The binder covered a stretch of β-sheet, and the proline-rich loops beside it, on a nuclear transport factor 2 family protein from Halobacteria. It was a helical minibinder of 90 residues that met this surface mainly through its second and third helices. The effects described here all come from scoring the interfaces of predicted structures, and neither the structures nor the outcomes were checked by experiment.

Target sequence: MTVEPNKNTRERIENALRAFENSDAAAAASTYAENGVFIDPHYPASEYQGREAIREAFEWALTNIVEQPGFSVRNSIGAGDTYAIEVDTHHVAKDGSKREFPQVFVVEGDETGITRWRTYLPFPPDE

Starting binder: SIREEARAVLDAIERTIEAMIEAGLLSEEDETLAQIILFVVRHLKDQLEEGDLDVIRFSLRNLAELPNEKLRGVAEAFAERFDRVLAKRN

The two are predicted to dock like this:
Amino acid sequence: MTVEPNKNTRERIENALRAFENSDAAAAASTYAENGVFIDPHYPASEYQGREAIREAFEWALTNIVEQPGFSVRNSIGAGDTYAIEVDTHHVAKDGSKREFPQVFVVEGDETGITRWRTYLPFPPDE
Amino acid sequence: SIREEARAVLDAIERTIEAMIEAGLLSEEDETLAQIILFVVRHLKDQLEEGDLDVIRFSLRNLAELPNEKLRGVAEAFAERFDRVLAKRN
């Protein structure tokens, strides 16, 4: 059996970003497997294990950091169940200022959901 | 400077992975994973001058966790080299 990019994982990535744009932390977290891992140095703990912890991390970001999330996918590549997604991020911050910056996400999935999501932007949050 | 040495490590990762792809030694699946590594490394290089070196170190360590034995070994070796560069800070 040849390994093809997992279309379900690619679709789940899109769903996660769209849910986050809609300020729906629960919907975004539901794209993860029950034991999924979210890794983002912008977040206080940097790594969150399990769907509930991930939901709480997203609630924190939507409450404290970003008023209106925005992502425009620039490029994506994938191998098996692993994808890299380059986005132009267009957030409206809580103070109304616009924050625009590139990010890369490297995301792994299985038949149950996203198993690891890694965010690459080498700056701390609140820039 | 520490940032110049850090950049040299990222350059070395990039060149090593590019050479592996060019040599034709990787399977199709592994070549795509190598392209993912290049994707990330180039992103980190573009932001190195203003980036937080500790965050970049964290990123390199997480990159080394990708599921591929050969590519993981390369990424780990360079993550260790990056650690040594940052250890020079006093």

In the starting model, binder helix 2 ran across the sheet, from target G78, A79 and T82 past V104 to Y120. The following loop and helix 3 lay against target P122, P124 and P41. Every mutation below was in the binder, and each mutant was built on the running best and compared with it.

I36Y/H43V/Q47D ranked far lower than the starting design. Binder I36 had sat among target I77, T82, Y83, A84 and V106, H43 had hydrogen-bonded to the backbone of target Y120, and Q47 had rested against target P122 and F123. The mutant could not be placed reliably on the target. A bulky ring on the sheet, a lost hydrogen bond and a charge beside nonpolar residues were all plausible causes, but they could not be separated.

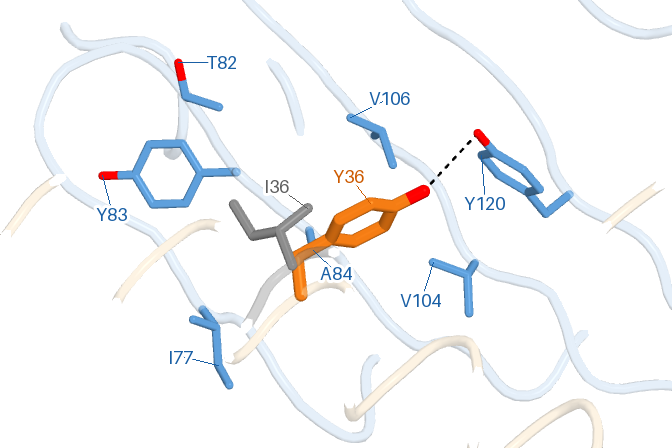
I36Y near target I77, T82, A84 and V106, with the old side chain in gray, the new one in orange and the target's residues in blue. Throughout, dashed lines are the polar contacts of just the one model drawn; the description keeps to bonds found in a majority of the models.

With E50Y/V55M/F58H, computed binding stayed about level. Methionine at binder 55 kept valine's contact with target P122 and also reached P41, F123 and P124. Histidine at 58 lay on target P41 as phenylalanine had, while tyrosine at 50 found no lasting partner. The wider contact brought no net benefit, and the starting design remained the running best.

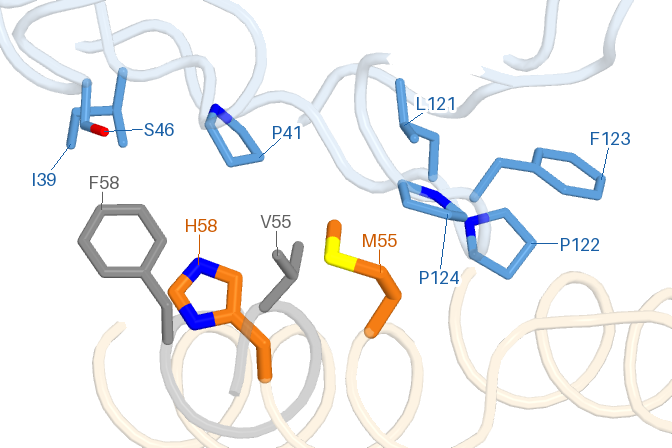
V55M and F58H beside target P41, P122, F123 and P124.

T32S came out behind in the prediction. Binder T32 had touched target G78 and A79, whereas serine reached only A79. Serine keeps the hydroxyl of threonine but lacks its methyl group, which probably helped to cover this flat patch of small residues.

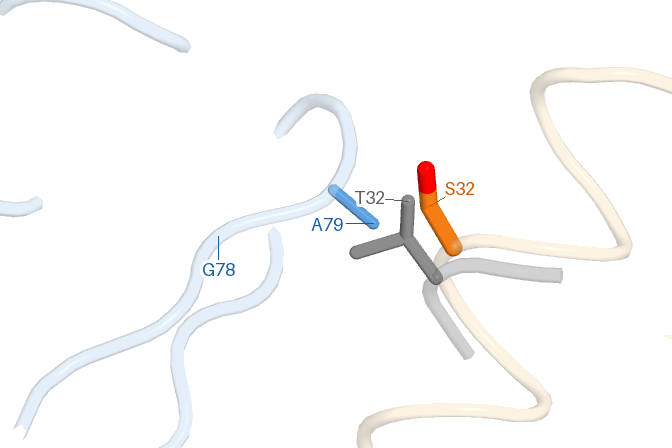
T32S next to target G78 and A79.

For L33I/F39L, computed binding went up by a large margin. Isoleucine at binder 33 met target T82, just as leucine had. Binder F39 had spread over target N75, I77, A84, I85, E86 and V104, but leucine held only V104. Further along, binder L63 gained a backbone hydrogen bond to target Y120. A smaller side chain at 39 may have let the binder settle better, although neither mutation was tried alone. The pair was carried forward as the new running best.

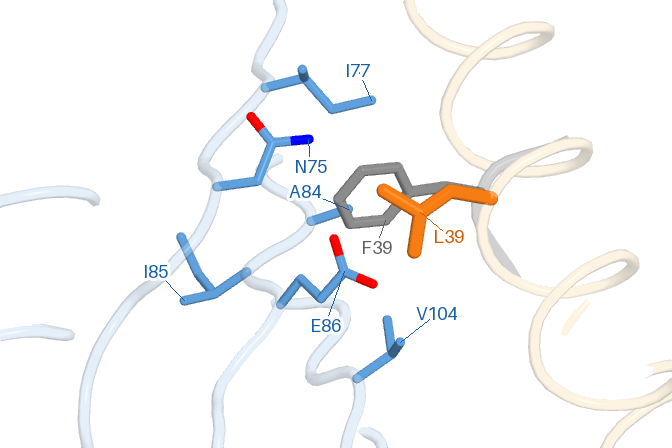
F39L over target N75, I77, A84, E86 and V104.

V40I was inferior by the score. Isoleucine kept binder V40's contact with target Y120 and added V106, but the surrounding contacts shifted. Binder I36 lost target V106, V55 lost target P41 and N62 lost target I39, while binder L39 gained target I77 and N62 gained a hydrogen bond to target R118. The extra carbon may have nudged the helices out of a fit that already suited valine.

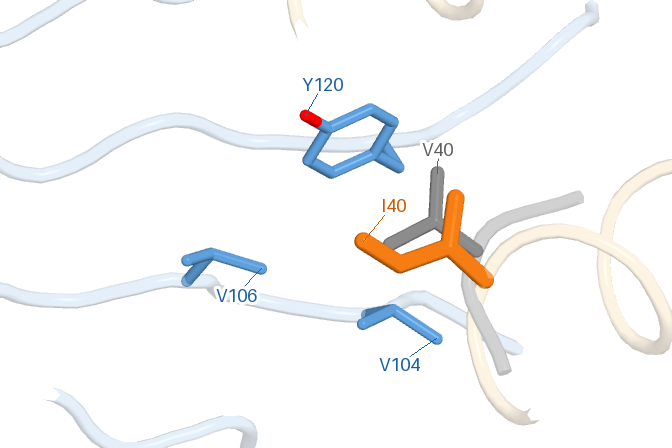
V40I among target V104, V106 and Y120.

I33A/E50A/L63Y fell far behind in the prediction. Binder I33 had covered target T82, E50 had only grazed target F123, and L63 had made the backbone hydrogen bond to target Y120. The mutant had no dependable binding position, so new contacts could not be read and the cause could not be assigned from this mutant alone.

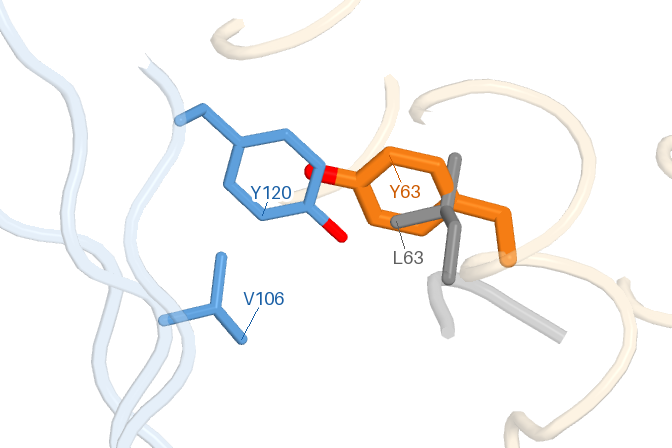
L63Y near target V106 and Y120.

I36M ranked about even with the running best and was not kept. Methionine retained target I77, T82 and A84, gave up V106 and extended to G78, A79 and Y83. Binder T32 lost target G78, and binder L39 picked up target I77. This mostly nonpolar patch seemed able to accept a flexible hydrophobic chain in place of a branched one.

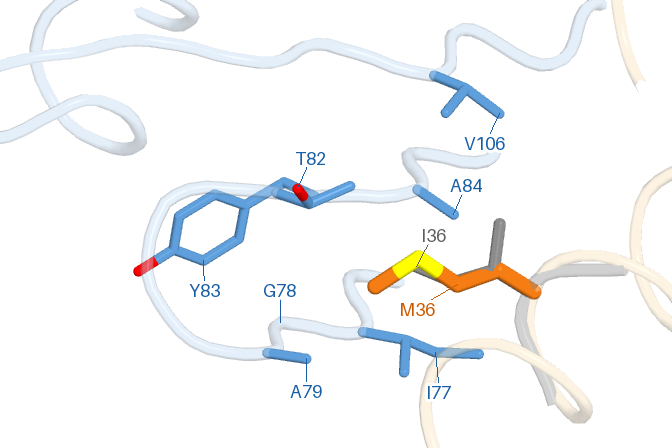
I36M against target I77, G78, A79, T82, Y83 and A84.

Computed binding went down steeply with E29I/I36V/Q47F. Valine at binder 36 held target A84 and V106 but no longer reached I77 or T82. Phenylalanine at 47 added target P102 to P122 and F123, and position 29 still only skimmed target A79. On helix 3, binder N62 and L63 lost their backbone hydrogen bonds to target R118 and Y120, and N62 also left target I39. Underfilling at 36 was one possible cause, and crowding at 47 another.

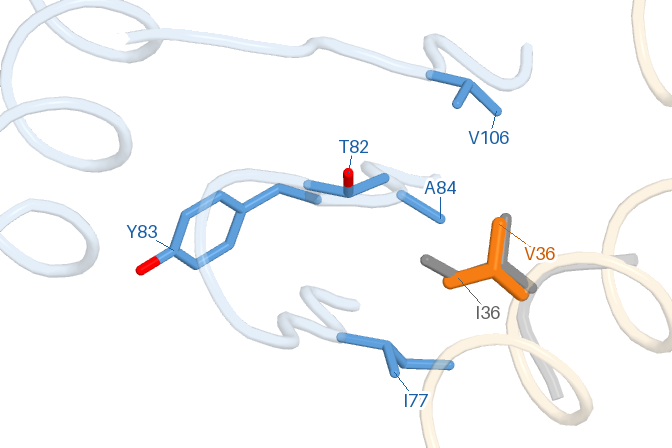
I36V facing target I77, T82, A84 and V106.

E29Y/I56F ranked lower. Tyrosine at binder 29 lay against target M1 and A79, where glutamate had made only a glancing contact with A79. Phenylalanine at 56 touched target P122 as isoleucine had. These contacts did not explain the decline.

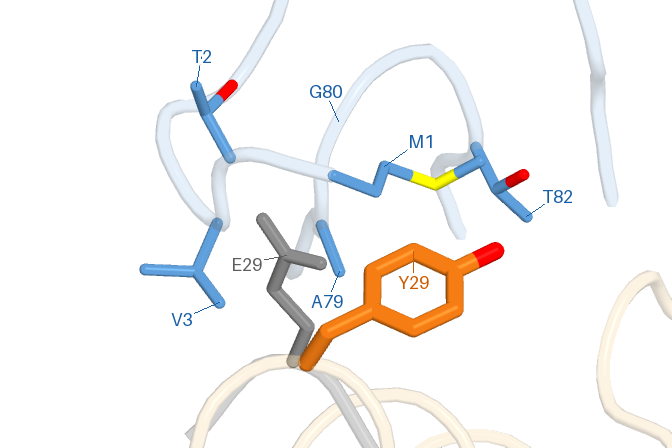
E29Y beside target M1, A79 and T82.

L63F/P67K was far inferior by the score. Lysine at binder 67 turned proline's contact with target E108 into a salt bridge. Phenylalanine at 63 leaned on target Y120 without leucine's backbone hydrogen bond, and binder N62 lost target I39. Whatever the salt bridge offered, it did not offset the cost of the new ring, the loss of a loop-stiffening proline, or both.

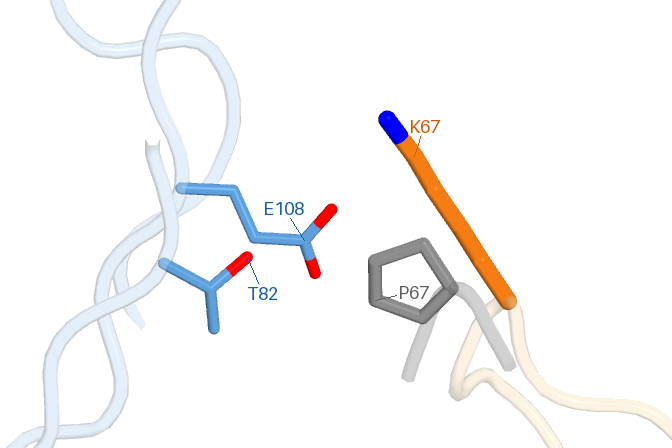
P67K with target E108 and T82.

L63Y on its own also ranked far lower. As with phenylalanine, the ring lay on target Y120, the backbone hydrogen bond disappeared, and binder N62 came away from target I39. Every mutant with an aromatic residue at 63 had fared badly, which suggested too little room for a ring there. This mutation could have been enough to account for the result of I33A/E50A/L63Y.

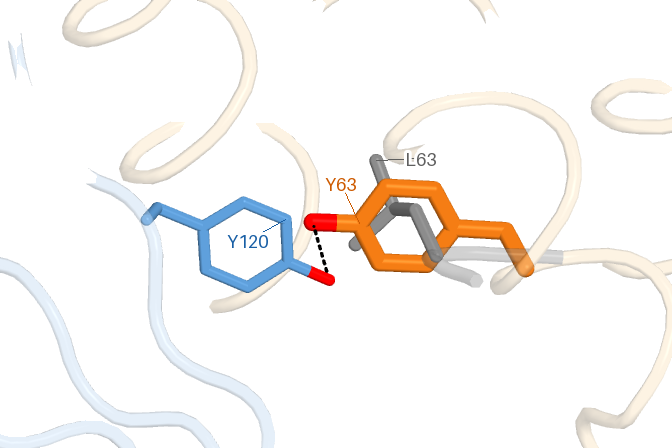
L63Y against target Y120.

G51A came out ahead in the prediction. Glycine in this binder loop had scarcely met target P122 and F123, whereas alanine made firm contact with P122. Binder L39 also gained target I77, and binder V55 gained target H42. The methyl group probably filled a small gap beside the proline ring and may have steadied the loop. The mutant became the running best.

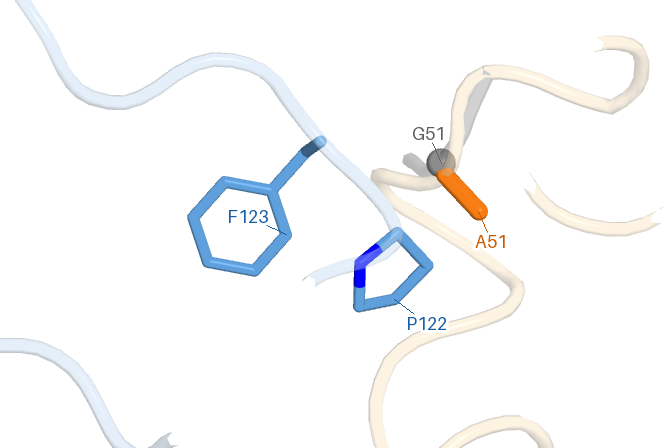
G51A next to target P122 and F123.

V55I left computed binding essentially unchanged. Isoleucine kept target P41 and P122 and traded H42 for P124. Binder E50 and D52 closed in on target F123 and P124, and N62 gained a hydrogen bond to target R118, but L63 lost its backbone bond to target Y120. The gains and losses seemed to cancel, and the running best kept valine.

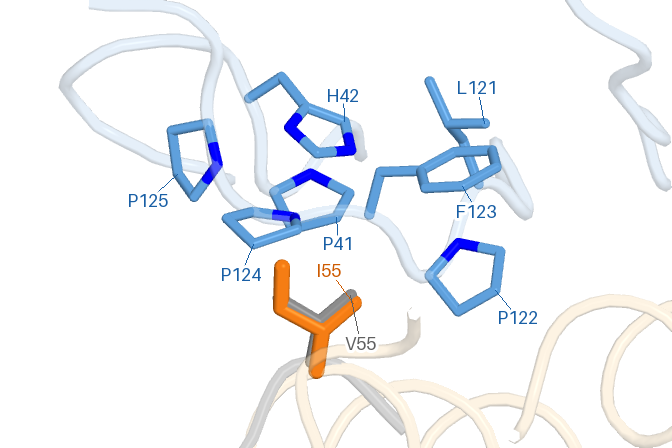
V55I among target P41, H42, P122 and P124.

V55I/S59H/N62D was superior by the score. Binder S59 had touched only target Y120, while histidine lay against P41, Y120, L121 and P122 and hydrogen-bonded to the backbone of T119 and L121. Aspartate at binder 62 kept the contact with target I39 and the backbone bond to R118, and added a salt bridge to that arginine. Isoleucine at 55 met target P122, P124 and P125.

Because V55I alone had been neutral, the gain probably involved H59, D62 or both. Histidine can fill space while satisfying backbone polar groups, and aspartate complements arginine's charge. Binder L63 exchanged its backbone bond to target Y120 for a packing contact, so that bond was evidently dispensable. All three mutations passed into the running best.

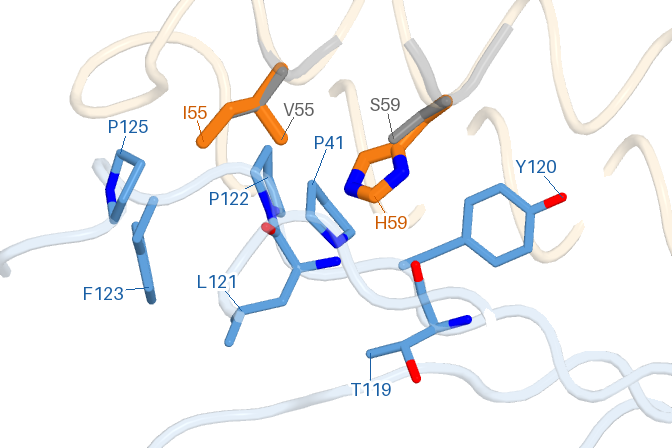
V55I and S59H along target P41, T119, Y120, L121, P122 and P125.

I36P/L44R/L66G ranked far lower. The binder adopted a different pose, in which none of the mutated residues stayed in contact with the target. Binder I36 had filled the patch around target A84, L44 had covered target P122, and L66 had lightly brushed target V106, E108 and R118. Proline tends to break a helix and arginine is a poor match for a nonpolar contact, so either could have upset the fit, as could a more flexible loop at 66.

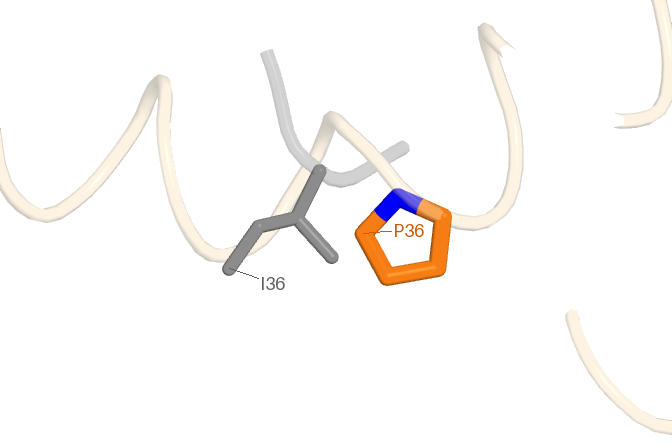
I36P, with the old binder laid onto the new pose and no target residue near enough to be drawn.

H43Y/E50G came out level in the prediction and was set aside. Tyrosine at binder 43 preserved histidine's contacts with target P102, Q103 and V104 and its hydrogen bond to the Y120 backbone. It added a bond to the backbone of target P102 and a contact with P122, while binder L63 lost target Y120. Position 50 stayed at the fringe of target F123 and P124.

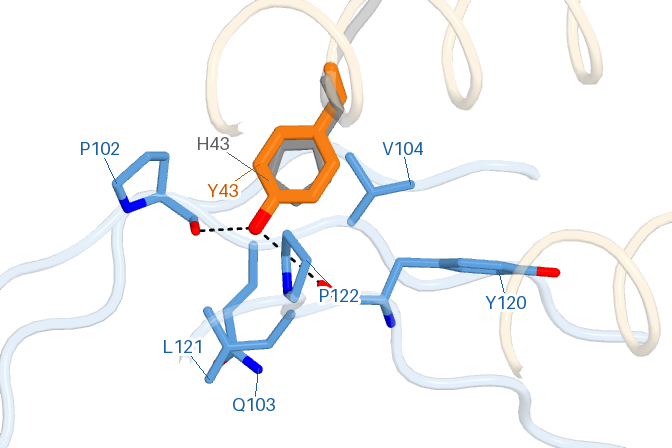
H43Y among target P102, Q103, V104, Y120 and P122.

E50G alone made no appreciable difference to computed binding either. Glycine, like glutamate, only skirted target F123 and P124, so this side chain seemed to contribute little. The result implied that H43Y had been roughly neutral too, and that position 43 accepted either polar ring.

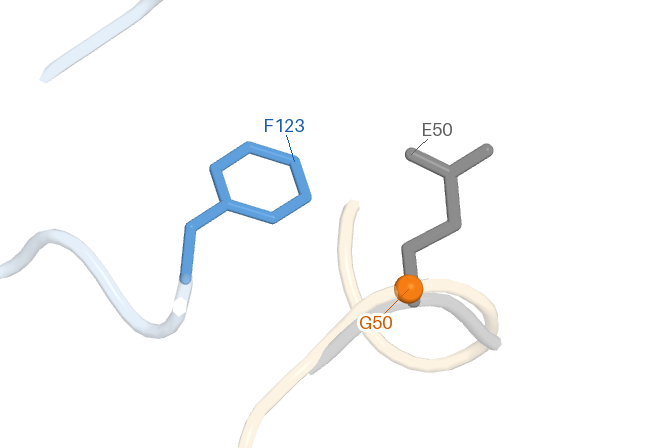
E50G near target F123.

T32V/D52N/G73E was on a par with the running best by the score. Valine at binder 32 covered target G78 and A79 as threonine had. Asparagine at 52 lost target P124 but kept the bond to target P122, which joined backbone to backbone and did not need aspartate's charge. Binder position 73, on helix 4, stayed clear of the target.

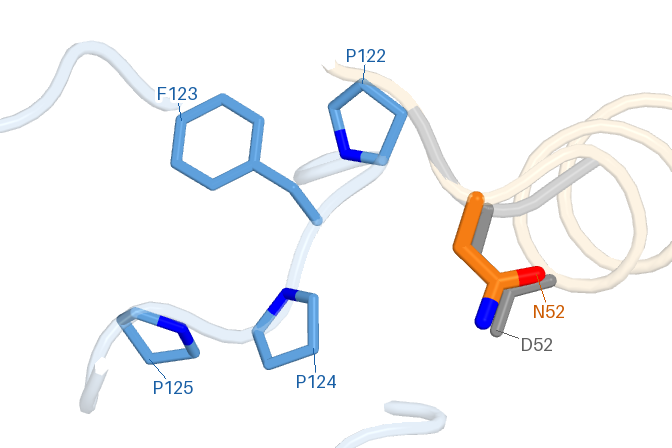
D52N beside target P122, F123 and P124.

By itself, T32V ranked about the same as well. Valine again met target G78 and A79, though binder I36 lost target T82. With serine behind and valine level in the prediction, position 32 appeared to depend on its branched shape more than on its hydroxyl.

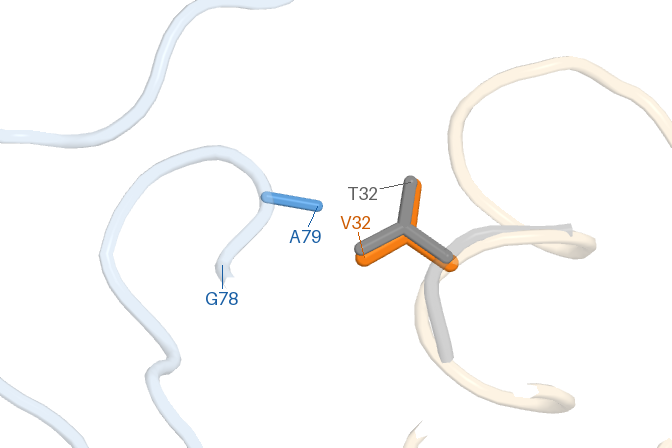
T32V next to target G78 and A79.

The overall best design carried L33I/F39L/G51A/V55I/S59H/N62D. It ranked far higher than the starting binder, and its interface was predicted with confidence.

Final binder: SIREEARAVLDAIERTIEAMIEAGLLSEEDETIAQIILLVVRHLKDQLEEADLDIIRFHLRDLAELPNEKLRGVAEAFAERFDRVLAKRN

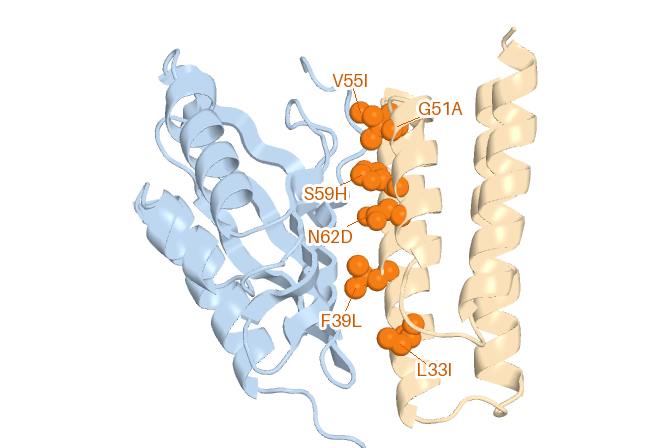
The final complex, with the target in pale blue, the binder in pale orange and the side chains that differ from the start as orange spheres.

On the target's sheet, the predictions favored compact, mostly nonpolar side chains along binder helix 2: threonine or valine at 32 over target G78 and A79, isoleucine or methionine at 36 near target I77 and A84, and valine at 40 against target Y120. Isoleucine at 33 and leucine at 39 were favored as a pair. Position 43 suited histidine or tyrosine, rings able to bond to the target's backbone.

Around target P122, the predictions favored close cover from binder L44, Q47, I56, alanine at 51 and valine or isoleucine at 55, and the best design retained the backbone bond from 52. On helix 3 they favored histidine at 59 together with aspartate at 62, matching the exposed backbone of target T119 and L121 and the charge of R118. Binder position 50 had latitude.

The predictions argued against aromatic rings at binder 63, serine at 32 and isoleucine at 40. Tyrosine, valine and proline at 36 were also suspect, though each was seen only alongside other mutations. Extra contacts often brought no computed gain, and side chains sized to the available space appeared to matter more.